The target is RNA pyrophosphohydrolase from Comamonadaceae.

Target sequence: MTASSPSDPILKACACMVDSRGRLLVFRHPEDGNMQLPKGTIEPGESPEVAVRRELLEESGIDYAGPLQSLGTLDRECEAGVEGNTHRHPQLWHLFLMRAEGRLPETFLHTATGSPEEEGLVFLFRWLEAGESLDDFALPYRQTIERVRAALLLAA

Starting minibinder sequence: RFATFVKGGKTIQKLTLDAYTKDEIEMYRLYIEDNNDLDGLKYFVQDGDDVKEFDEFDDMFDFVMQ

Predicted starting complex, target first:
């Protein structure tokens, strides 16, 4: 395996879990209050599909084994010195749509594991309504949610 | 403002209060208490440089809900 160059993107897998009513699983980060989707770094040798299932489990506690639908990728630059990213590295987000199996609570808390920057943080999860404002999300999450909403319309 | 849940001198959780409803703060309280021993839990509210300590959650909660 050749060493990656400093400009290679950090690969992320993002879980877009929807319920039967078209609501999207989201959480609020306890320390900064920003809304997010479950997402994390794809490890060396790991497929994006394996990574998204693992990250969902680590961050939300949900063990999802059902089908995944790729929603493509997003390119994002991450500035040097940003928390969890000490160097200027672009990110490439692999986006996956998945449908919740069974009944999940309207809200729940989970202690994140598996990531040094998130280990021990307690995330509060809820379902984002179709049409709910995206003002509390950073741009890449807003773009991701717009793709989810478009994909759900096509599958009607 | 931030609420900080502390046990044995170690921060268990820091929570930005303005992002959550009263019910959500209570959910965090219950979750943290279920995953930690109640003995030795302390609660702090930080507002800029001002920090106030509480030994009881209900006292902290009454303070922040004024």
């Amino acid at each position: 395996m050749t060493a990656s160059s400093p400009s290679d993107p950090i690969l992320k897998a993002c879980a877009c879990m929807v319920d039967s009513r078209g609501r999207l699983l989201v959480f609020r980060h306890p320390e900064d209050g920003n809304m997010q989707l479950p997402k994390g770094t794809i490890e060396p040798g790991e497929s994006p599909e394996v990574a998204v299932r693992r990250e969902l489990l680590e961050e939300s506690g949900i063990d999802y084994a059902g089908p995944l639908q790729s929603l493509g990728t997003l390119d994002r630059e991450c500035e040097a010195g940003v928390e969890g990213n000490t160097h200027r590295h672009p990110q490439l987000w692999h986006l996956f749509l998945m449908r919740a199996e069974g009944r999940l609570p309207e809200t729940f808390l989970h202690t994140a594991t598996g990531s040094p920057e998130e280990e021990g943080l307690v995330f509060l999860f809820r379902w984002l309504e179709a049409g709910e404002s995206l003002d509390d999300f950073a741009l890449p999450y807003r773009q991701t949610i717009e793709r989810v909403r478009a994909a759900l319309l096509l599958a009607a | 403002r931030f609420a900080t849940f502390v046990k044995g001198g170690k921060t268990i959780q820091k929570l930005t209060l303005d992002a959550y409803t009263k019910d959500e703060i209570e959910m965090y309280r219950l979750y943290i208490e279920d995953n930690n021993d109640l003995d030795g839990l302390k609660y702090f509210v930080q507002d800029g440089d001002d920090v106030k300590e509480f030994d009881e959650f209900d006292d902290m909660f009454d303070f922040v809900m004024q």

All structures and effects were computed rather than measured, with each effect obtained by comparing how predicted interfaces scored.

## Design 1

The binder changes Leu15Met, in strand 2, and Tyr31Arg, in helix 1, weakened predicted binding relative to the starting design, which remained the reference. Leu15 had rested against target Pro30. Tyr31 had lain against target Leu109, His110 and Val122 while hydrogen bonding to Thr111. The variant could not be placed reliably, so its contacts were unknown, but a flexible, charged arginine was plausibly a poor substitute for the ring.

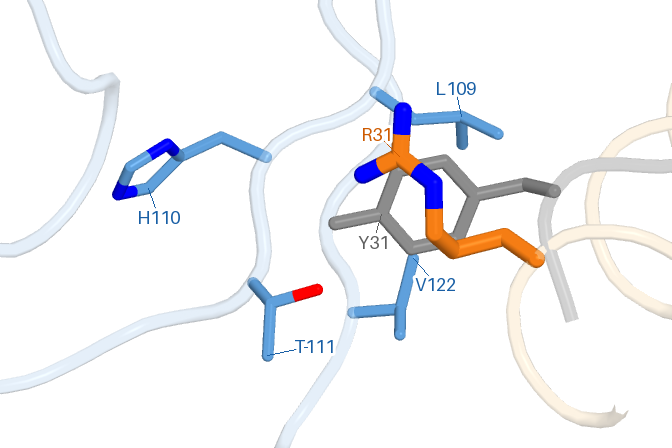
Tyr31Arg beside target Leu109, His110, Thr111 and Val122, with the old side chain gray, the new one orange and target residues blue. These views use one predicted model apiece and draw its polar contacts as dashes; the text follows the consensus of the predictions, so the two can differ.

## Design 2

Combining Lys14Arg in strand 2 with Met27Gln in helix 1 left predicted affinity about the same. Arginine kept lysine's positive charge and its contact with target Glu31. Glutamine exchanged methionine's packing against target Thr107 and Leu109 for a hydrogen bond to Thr107, possibly an even trade. Neither change was kept.

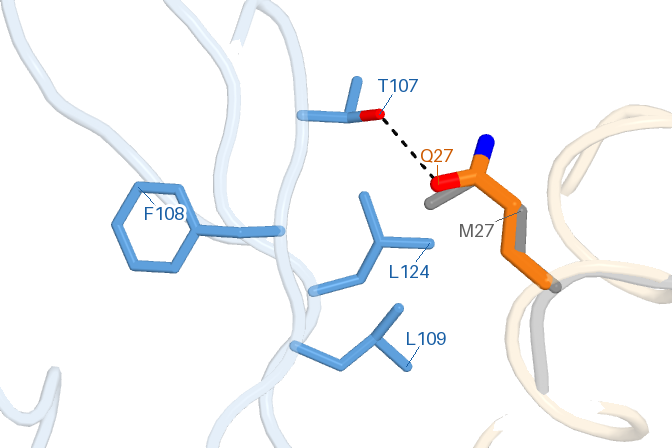
Met27Gln beside target Thr107, Phe108, Leu109 and Leu124.

## Design 3

With Thr16Phe in strand 2 and Glu24Gln in helix 1, the modelled interface improved. Position 16 retained its backbone hydrogen bond to target Pro30, while its packing shifted from target Glu31 to Asp32. Gln24 touched target Leu124, as glutamate had. In the intervening binder loop, Ala19 gained contact with target Gly33, and Tyr20 formed a hydrogen bond to the backbone of target His29. This design became the reference, although the pair alone could not show which change mattered.

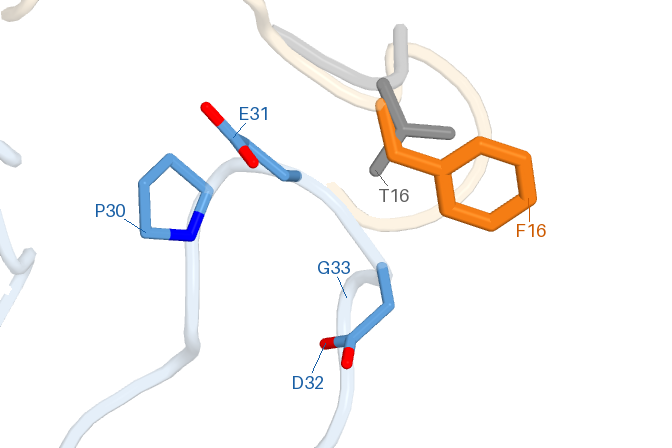
Thr16Phe beside target Pro30, Glu31, Asp32 and Gly33.

## Design 4

Lys14Trp and the helix 1 change Tyr28Trp were together predicted to destabilize the complex greatly, and both were discarded. Lys14 had touched target Glu31. Tyr28 had fitted against target Pro30, Leu109, Val122 and Leu124 and hydrogen bonded to the Val122 backbone. No dependable binding geometry emerged. Tryptophan may have been too bulky at position 28, although losing the positive charge near Glu31 could also have contributed.

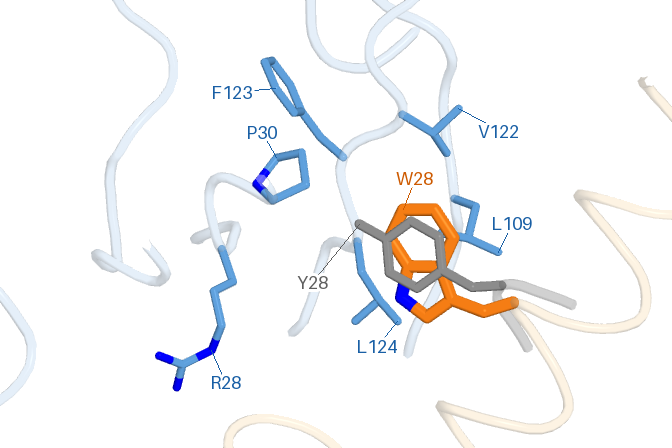
Tyr28Trp among target Pro30, Leu109, Val122 and Leu124.

## Design 5

The single loop change Asn36Phe strengthened predicted binding. Asparagine had made no persistent contact with the target, whereas phenylalanine reached target Val122, probably extending the nonpolar surface covered by binder Tyr28 and Tyr31. Binder Gln13 meanwhile gave up its contacts with target Pro30 and Val122 and hydrogen bonded to the backbone of target Gly120. Phe36 joined Phe16 and Gln24 in the reference.

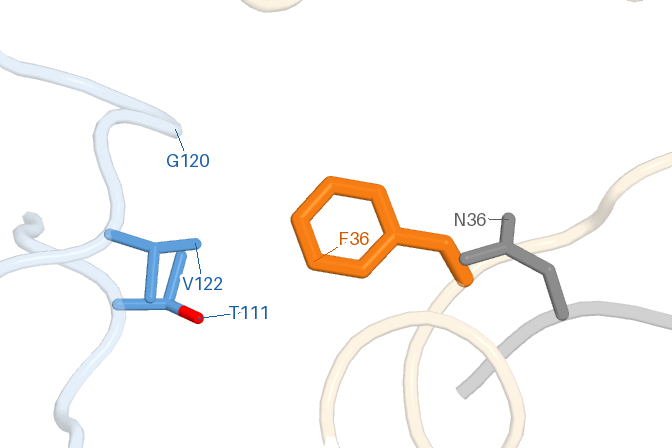
Asn36Phe beside target Thr111, Gly120 and Val122.

## Design 6

Predicted affinity was far lower with Lys14Arg and Tyr31Arg, and the reference stood. Lys14 had only grazed target Pro30 and Glu31, while Tyr31 had supplied both ring packing and hydrogen bonding to target Thr111. The variant's position on the target was uncertain. Because Arg14 had been tolerated in design 2, the loss of tyrosine was the likelier cause.

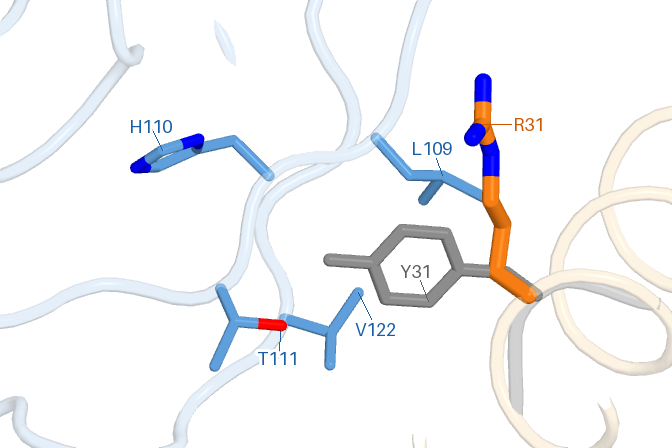
Tyr31Arg superimposed on the reference pose, with target Leu109, His110, Thr111 and Val122.

## Design 7

The modelled interface deteriorated sharply when Tyr28Met was paired with Tyr31Val, so neither was retained. Both tyrosines had covered target Leu109 and Val122 and hydrogen bonded to the target backbone. Their replacements were hydrophobic but offered neither rings nor hydroxyl groups. No trustworthy contacts could be assigned, but the result suggested that nonpolar character alone was insufficient for this pair of positions.

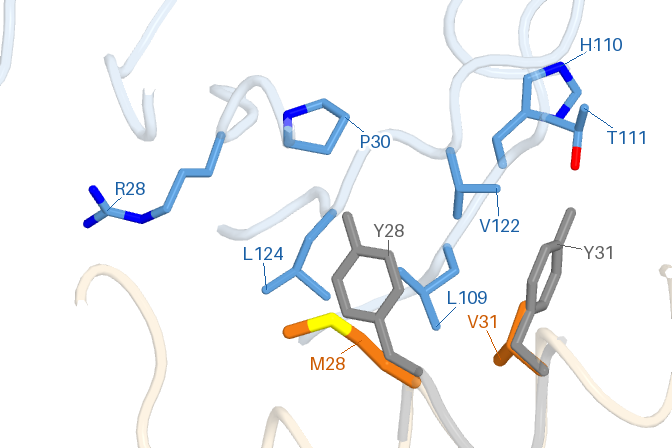
Tyr28Met and Tyr31Val superimposed on the reference pose, near target Leu109, Thr111, Val122 and Leu124.

## Design 8

Restoring glutamate through Gln24Glu made little difference to predicted binding, and the reference kept Gln24. The two side chains are similar in shape, and each lay against target Leu124. Charge therefore seemed unimportant here, which pointed to Thr16Phe as the main source of the gain in design 3.

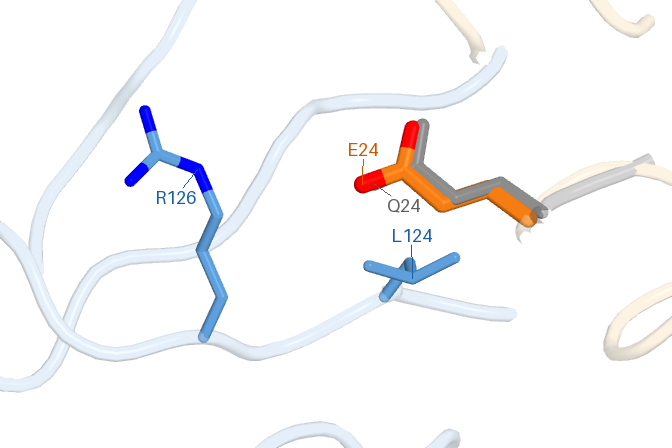
Gln24Glu beside target Leu124 and Arg126.

## Design 9

The loop change Ala19Asp was expected to reduce affinity greatly and was dropped. Alanine had nestled against target Arg28 and hydrogen bonded to it through the binder backbone. Although aspartate can form a salt bridge with arginine, the variant had no well-defined placement. A larger, charged group may have been hard to accommodate where the backbone approached the target so closely.

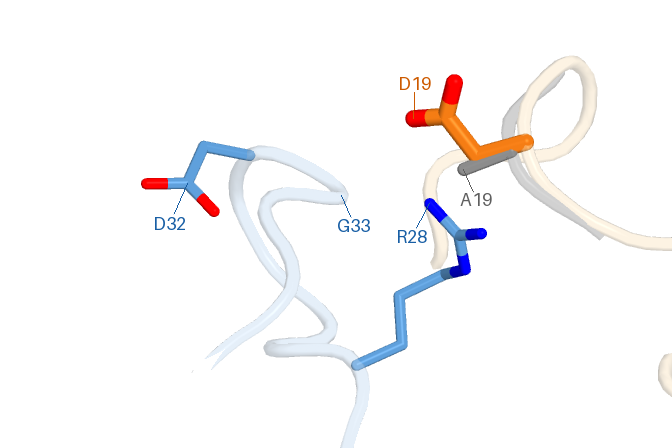
Ala19Asp superimposed on the reference pose, with target Arg28, Asp32 and Gly33.

## Design 10

The neighboring loop changes Ala19Gly and Tyr20Phe gave lower predicted affinity, leaving the reference unchanged. Glycine preserved the backbone hydrogen bond to target Arg28 but lost alanine's packing against it. Phe20 kept tyrosine's contacts with target Arg28 and Leu124 and added Pro30, while binder Gln13 gained contacts with target Leu121 and Val122. The missing methyl group and a more flexible loop may have outweighed these additions.

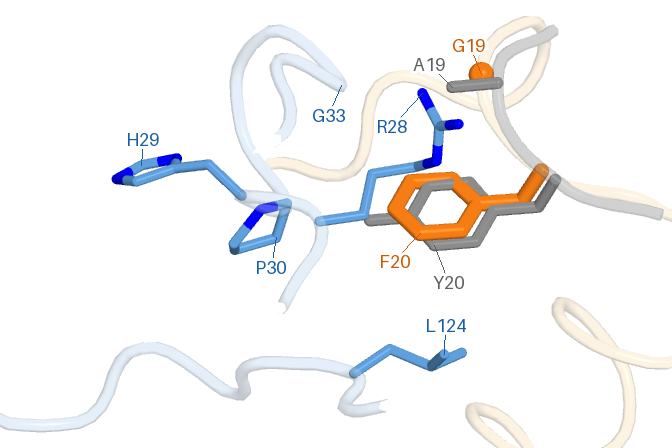
Ala19Gly and Tyr20Phe near target Arg28, Pro30, Gly33 and Leu124.

## Design 11

Tyr31Leu alone made predicted binding much weaker and was not adopted. The new contacts could not be modelled with confidence, but this comparison isolated the importance of Tyr31. Leucine presumably could not reproduce the flat ring's fit against target Leu109, His110 and Val122, and its side chain could not hydrogen bond to target Thr111.

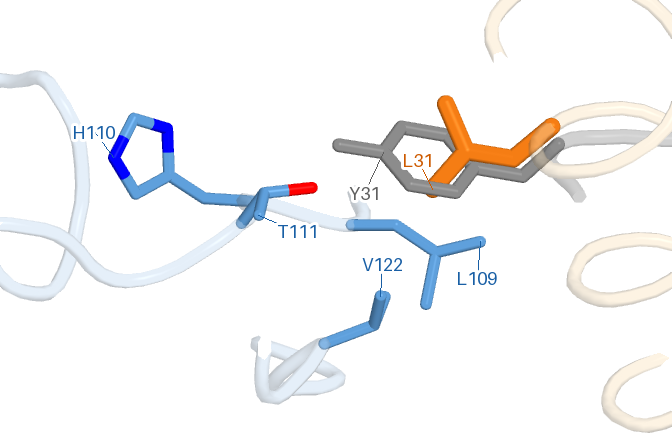
Tyr31Leu beside target Leu109, His110, Thr111 and Val122.

## Design 12

Gln24Val was predicted to destabilize the complex severely, so glutamine stayed. Valine still touched target Leu124, and binder Gln13 regained contact with target Val122, but the backbone hydrogen bond from binder Ala19 to target Arg28 disappeared. Short, beta-branched valine suits a helix less well than glutamine or glutamate, and it may have shifted the adjacent loop.

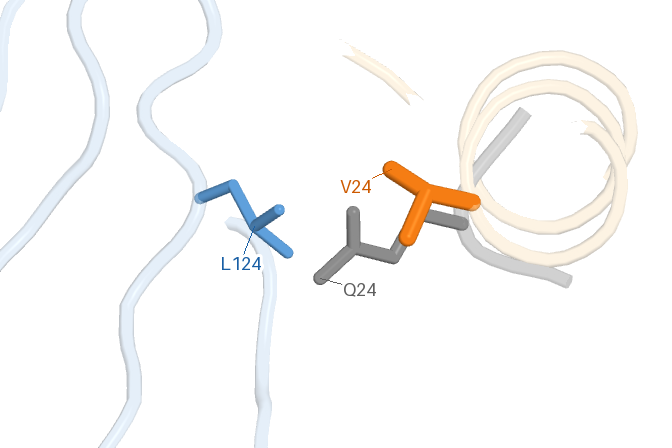
Gln24Val beside target Leu124.

## Design 13

Pairing Tyr20Phe with the loop change Leu41Val gave higher predicted affinity. Phe20 added target Pro30 to its contacts with Arg28 and Leu124, whereas neither residue at position 41 consistently met the target. Binder Lys14 and Met27 gained packing against target Glu31 and Phe108, respectively, and binder Leu15 and Ala19 lost theirs against Pro30 and Arg28. The less polar ring plausibly suited this site, implicating Gly19 in the decline of design 10, though an indirect effect of Val41 remained possible. Both changes entered the reference.

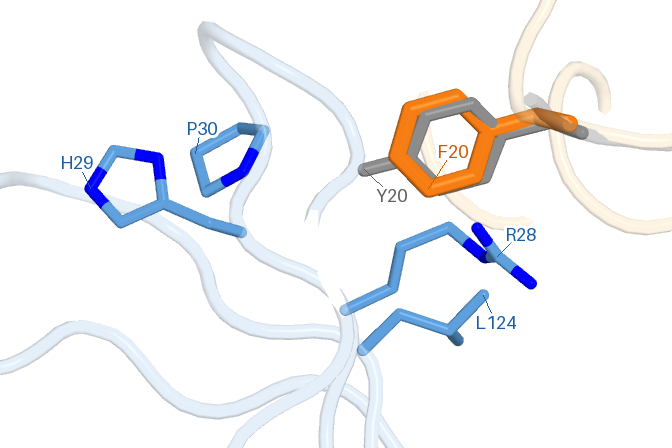
Tyr20Phe beside target Arg28, His29, Pro30 and Leu124.

## Design 14

With Phe20Tyr and Met27Trp, the modelled interface deteriorated greatly, and the pair was set aside. Tyr20 lost contact with target Pro30, and Trp27 touched target Leu124 instead of Phe108 while keeping Thr107 and Leu109. The packing shifts at binder positions 14, 15 and 19 were also reversed. The bulky indole may have compounded the cost of restoring tyrosine, but the effects were not separated.

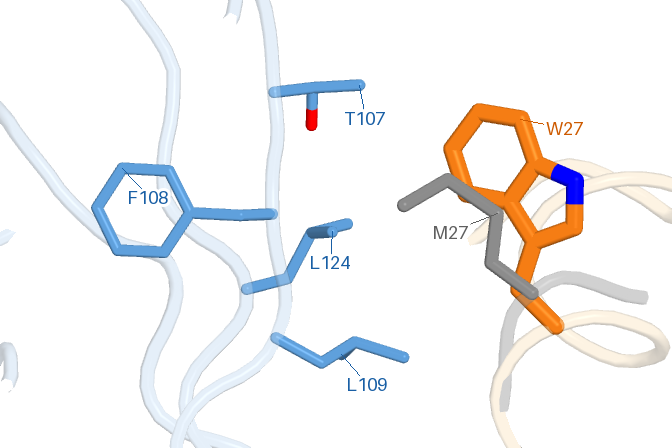
Met27Trp beside target Thr107, Phe108, Leu109 and Leu124.

## Design 15

Predicted binding was weaker after the reversal Phe36Asn. Position 36 lost its contact with target Val122, and binder Gln13 lost its hydrogen bond to target Gly120. New contacts from binder Leu15 and Tyr28 to target Pro30 evidently did not compensate. This agreed with design 5, and Phe36 was retained.

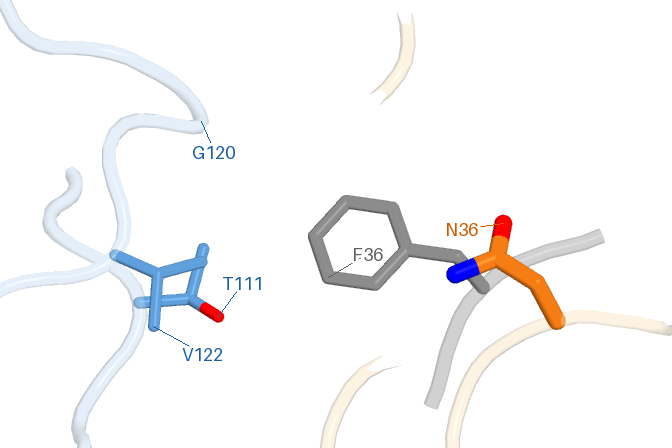
Phe36Asn beside target Thr111, Gly120 and Val122.

## Design 16

Together, Phe20Glu and Phe36Leu were expected to reduce affinity sharply, and neither was carried forward. Phe20 had covered target Arg28, Pro30 and Leu124, and Phe36 had covered target Val122. The variant found no convincing position on the target. A carboxylate probably suited the partly nonpolar site of residue 20 poorly, despite the nearby arginine, while the contribution of Leu36 remained unknown.

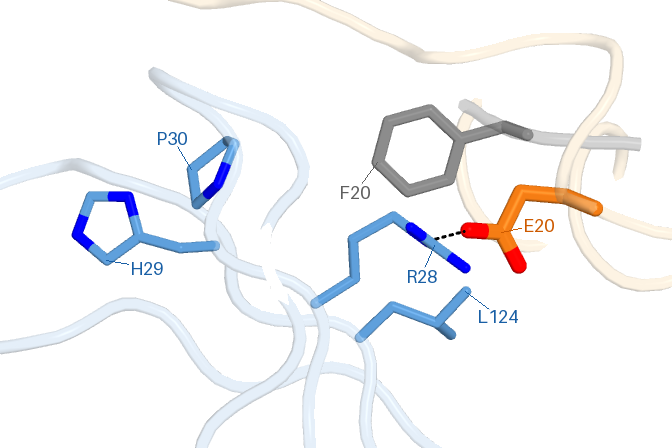
Phe20Glu beside target Arg28, His29, Pro30 and Leu124.

## Design 17

Tyr28Trp with Tyr31Phe gave far lower predicted affinity, so both tyrosines stayed. Trp28 still touched target Val122 but lost the hydrogen bond to its backbone and the contacts with Leu109 and Leu124. Phe31 preserved the ring packing without hydrogen bonding to target Thr111, and binder Met27 lost contact with target Phe108. Aromatic character at both positions was apparently not enough.

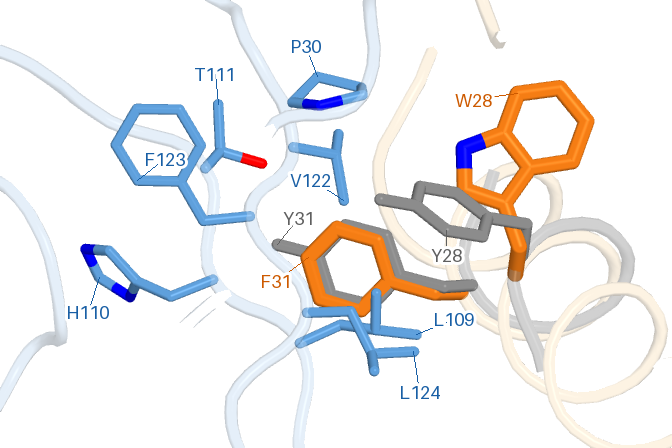
Tyr28Trp and Tyr31Phe near target Leu109, His110, Thr111, Val122 and Leu124.

## Design 18

Lys14His combined with Tyr31Phe also made predicted binding much weaker, and the reference held. His14 maintained contact with target Glu31. Phe31 again lay against target Leu109, His110 and Val122 without bonding to Thr111, and binder Met27 again lost target Phe108. The missing hydroxyl was the simplest explanation shared with design 17, although Tyr31Phe was never tested alone.

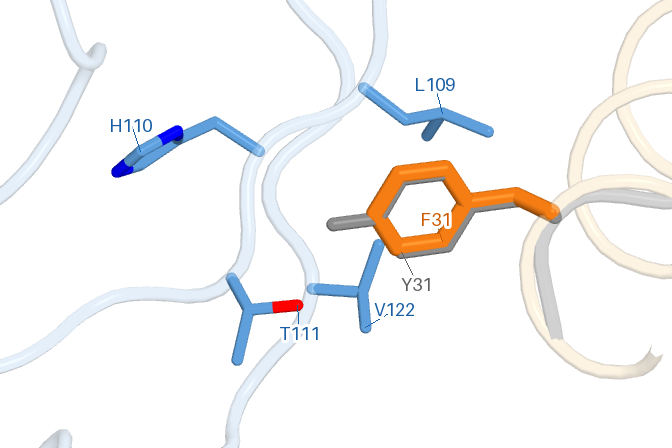
Tyr31Phe beside target Leu109, His110, Thr111 and Val122.

## What the predictions favored

Design 13 was the best overall. It carried Thr16Phe, Tyr20Phe, Glu24Gln, Asn36Phe and Leu41Val, and its predicted binding was far stronger than that of the starting design.

Final sequence: RFATFVKGGKTIQKLFLDAFTKDQIEMYRLYIEDNFDLDGVKYFVQDGDDVKEFDEFDDMFDFVMQ

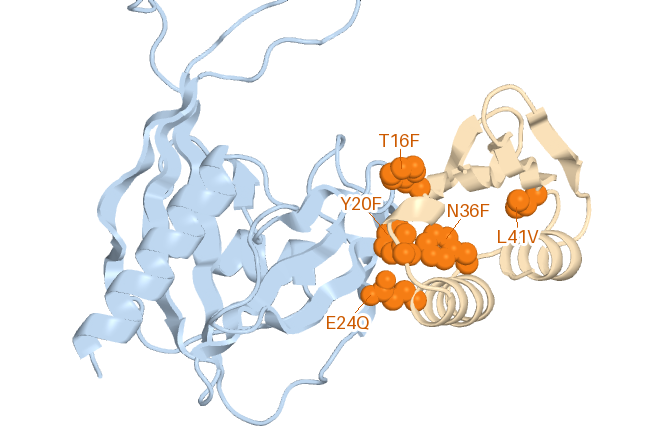
The final complex, with the target pale blue, the binder pale orange and side chains that differ from the start as orange spheres.

The predictions favored tyrosines at binder positions 28 and 31, whose rings covered target Leu109 and Val122 while they hydrogen bonded to the Val122 backbone and to Thr111, respectively. The evidence was firmest for Tyr31, since Tyr28 was never changed alone. Phenylalanine was favored at position 36, against target Val122, and probably at position 20, against target Arg28, Pro30 and Leu124, and at position 16, beside target Asp32.

Backbone hydrogen bonds from binder positions 16 and 19 to target Pro30 and Arg28 supported this packing, with alanine preferred at 19. Position 24 accepted glutamine or glutamate, while Arg14 and Gln27 were tolerated together. The predictions argued directly against aspartate at 19, valine at 24 and leucine at 31. Paired changes further cautioned against glycine at 19, glutamate at 20, tryptophan at 27 or 28, and removing the Tyr31 hydroxyl.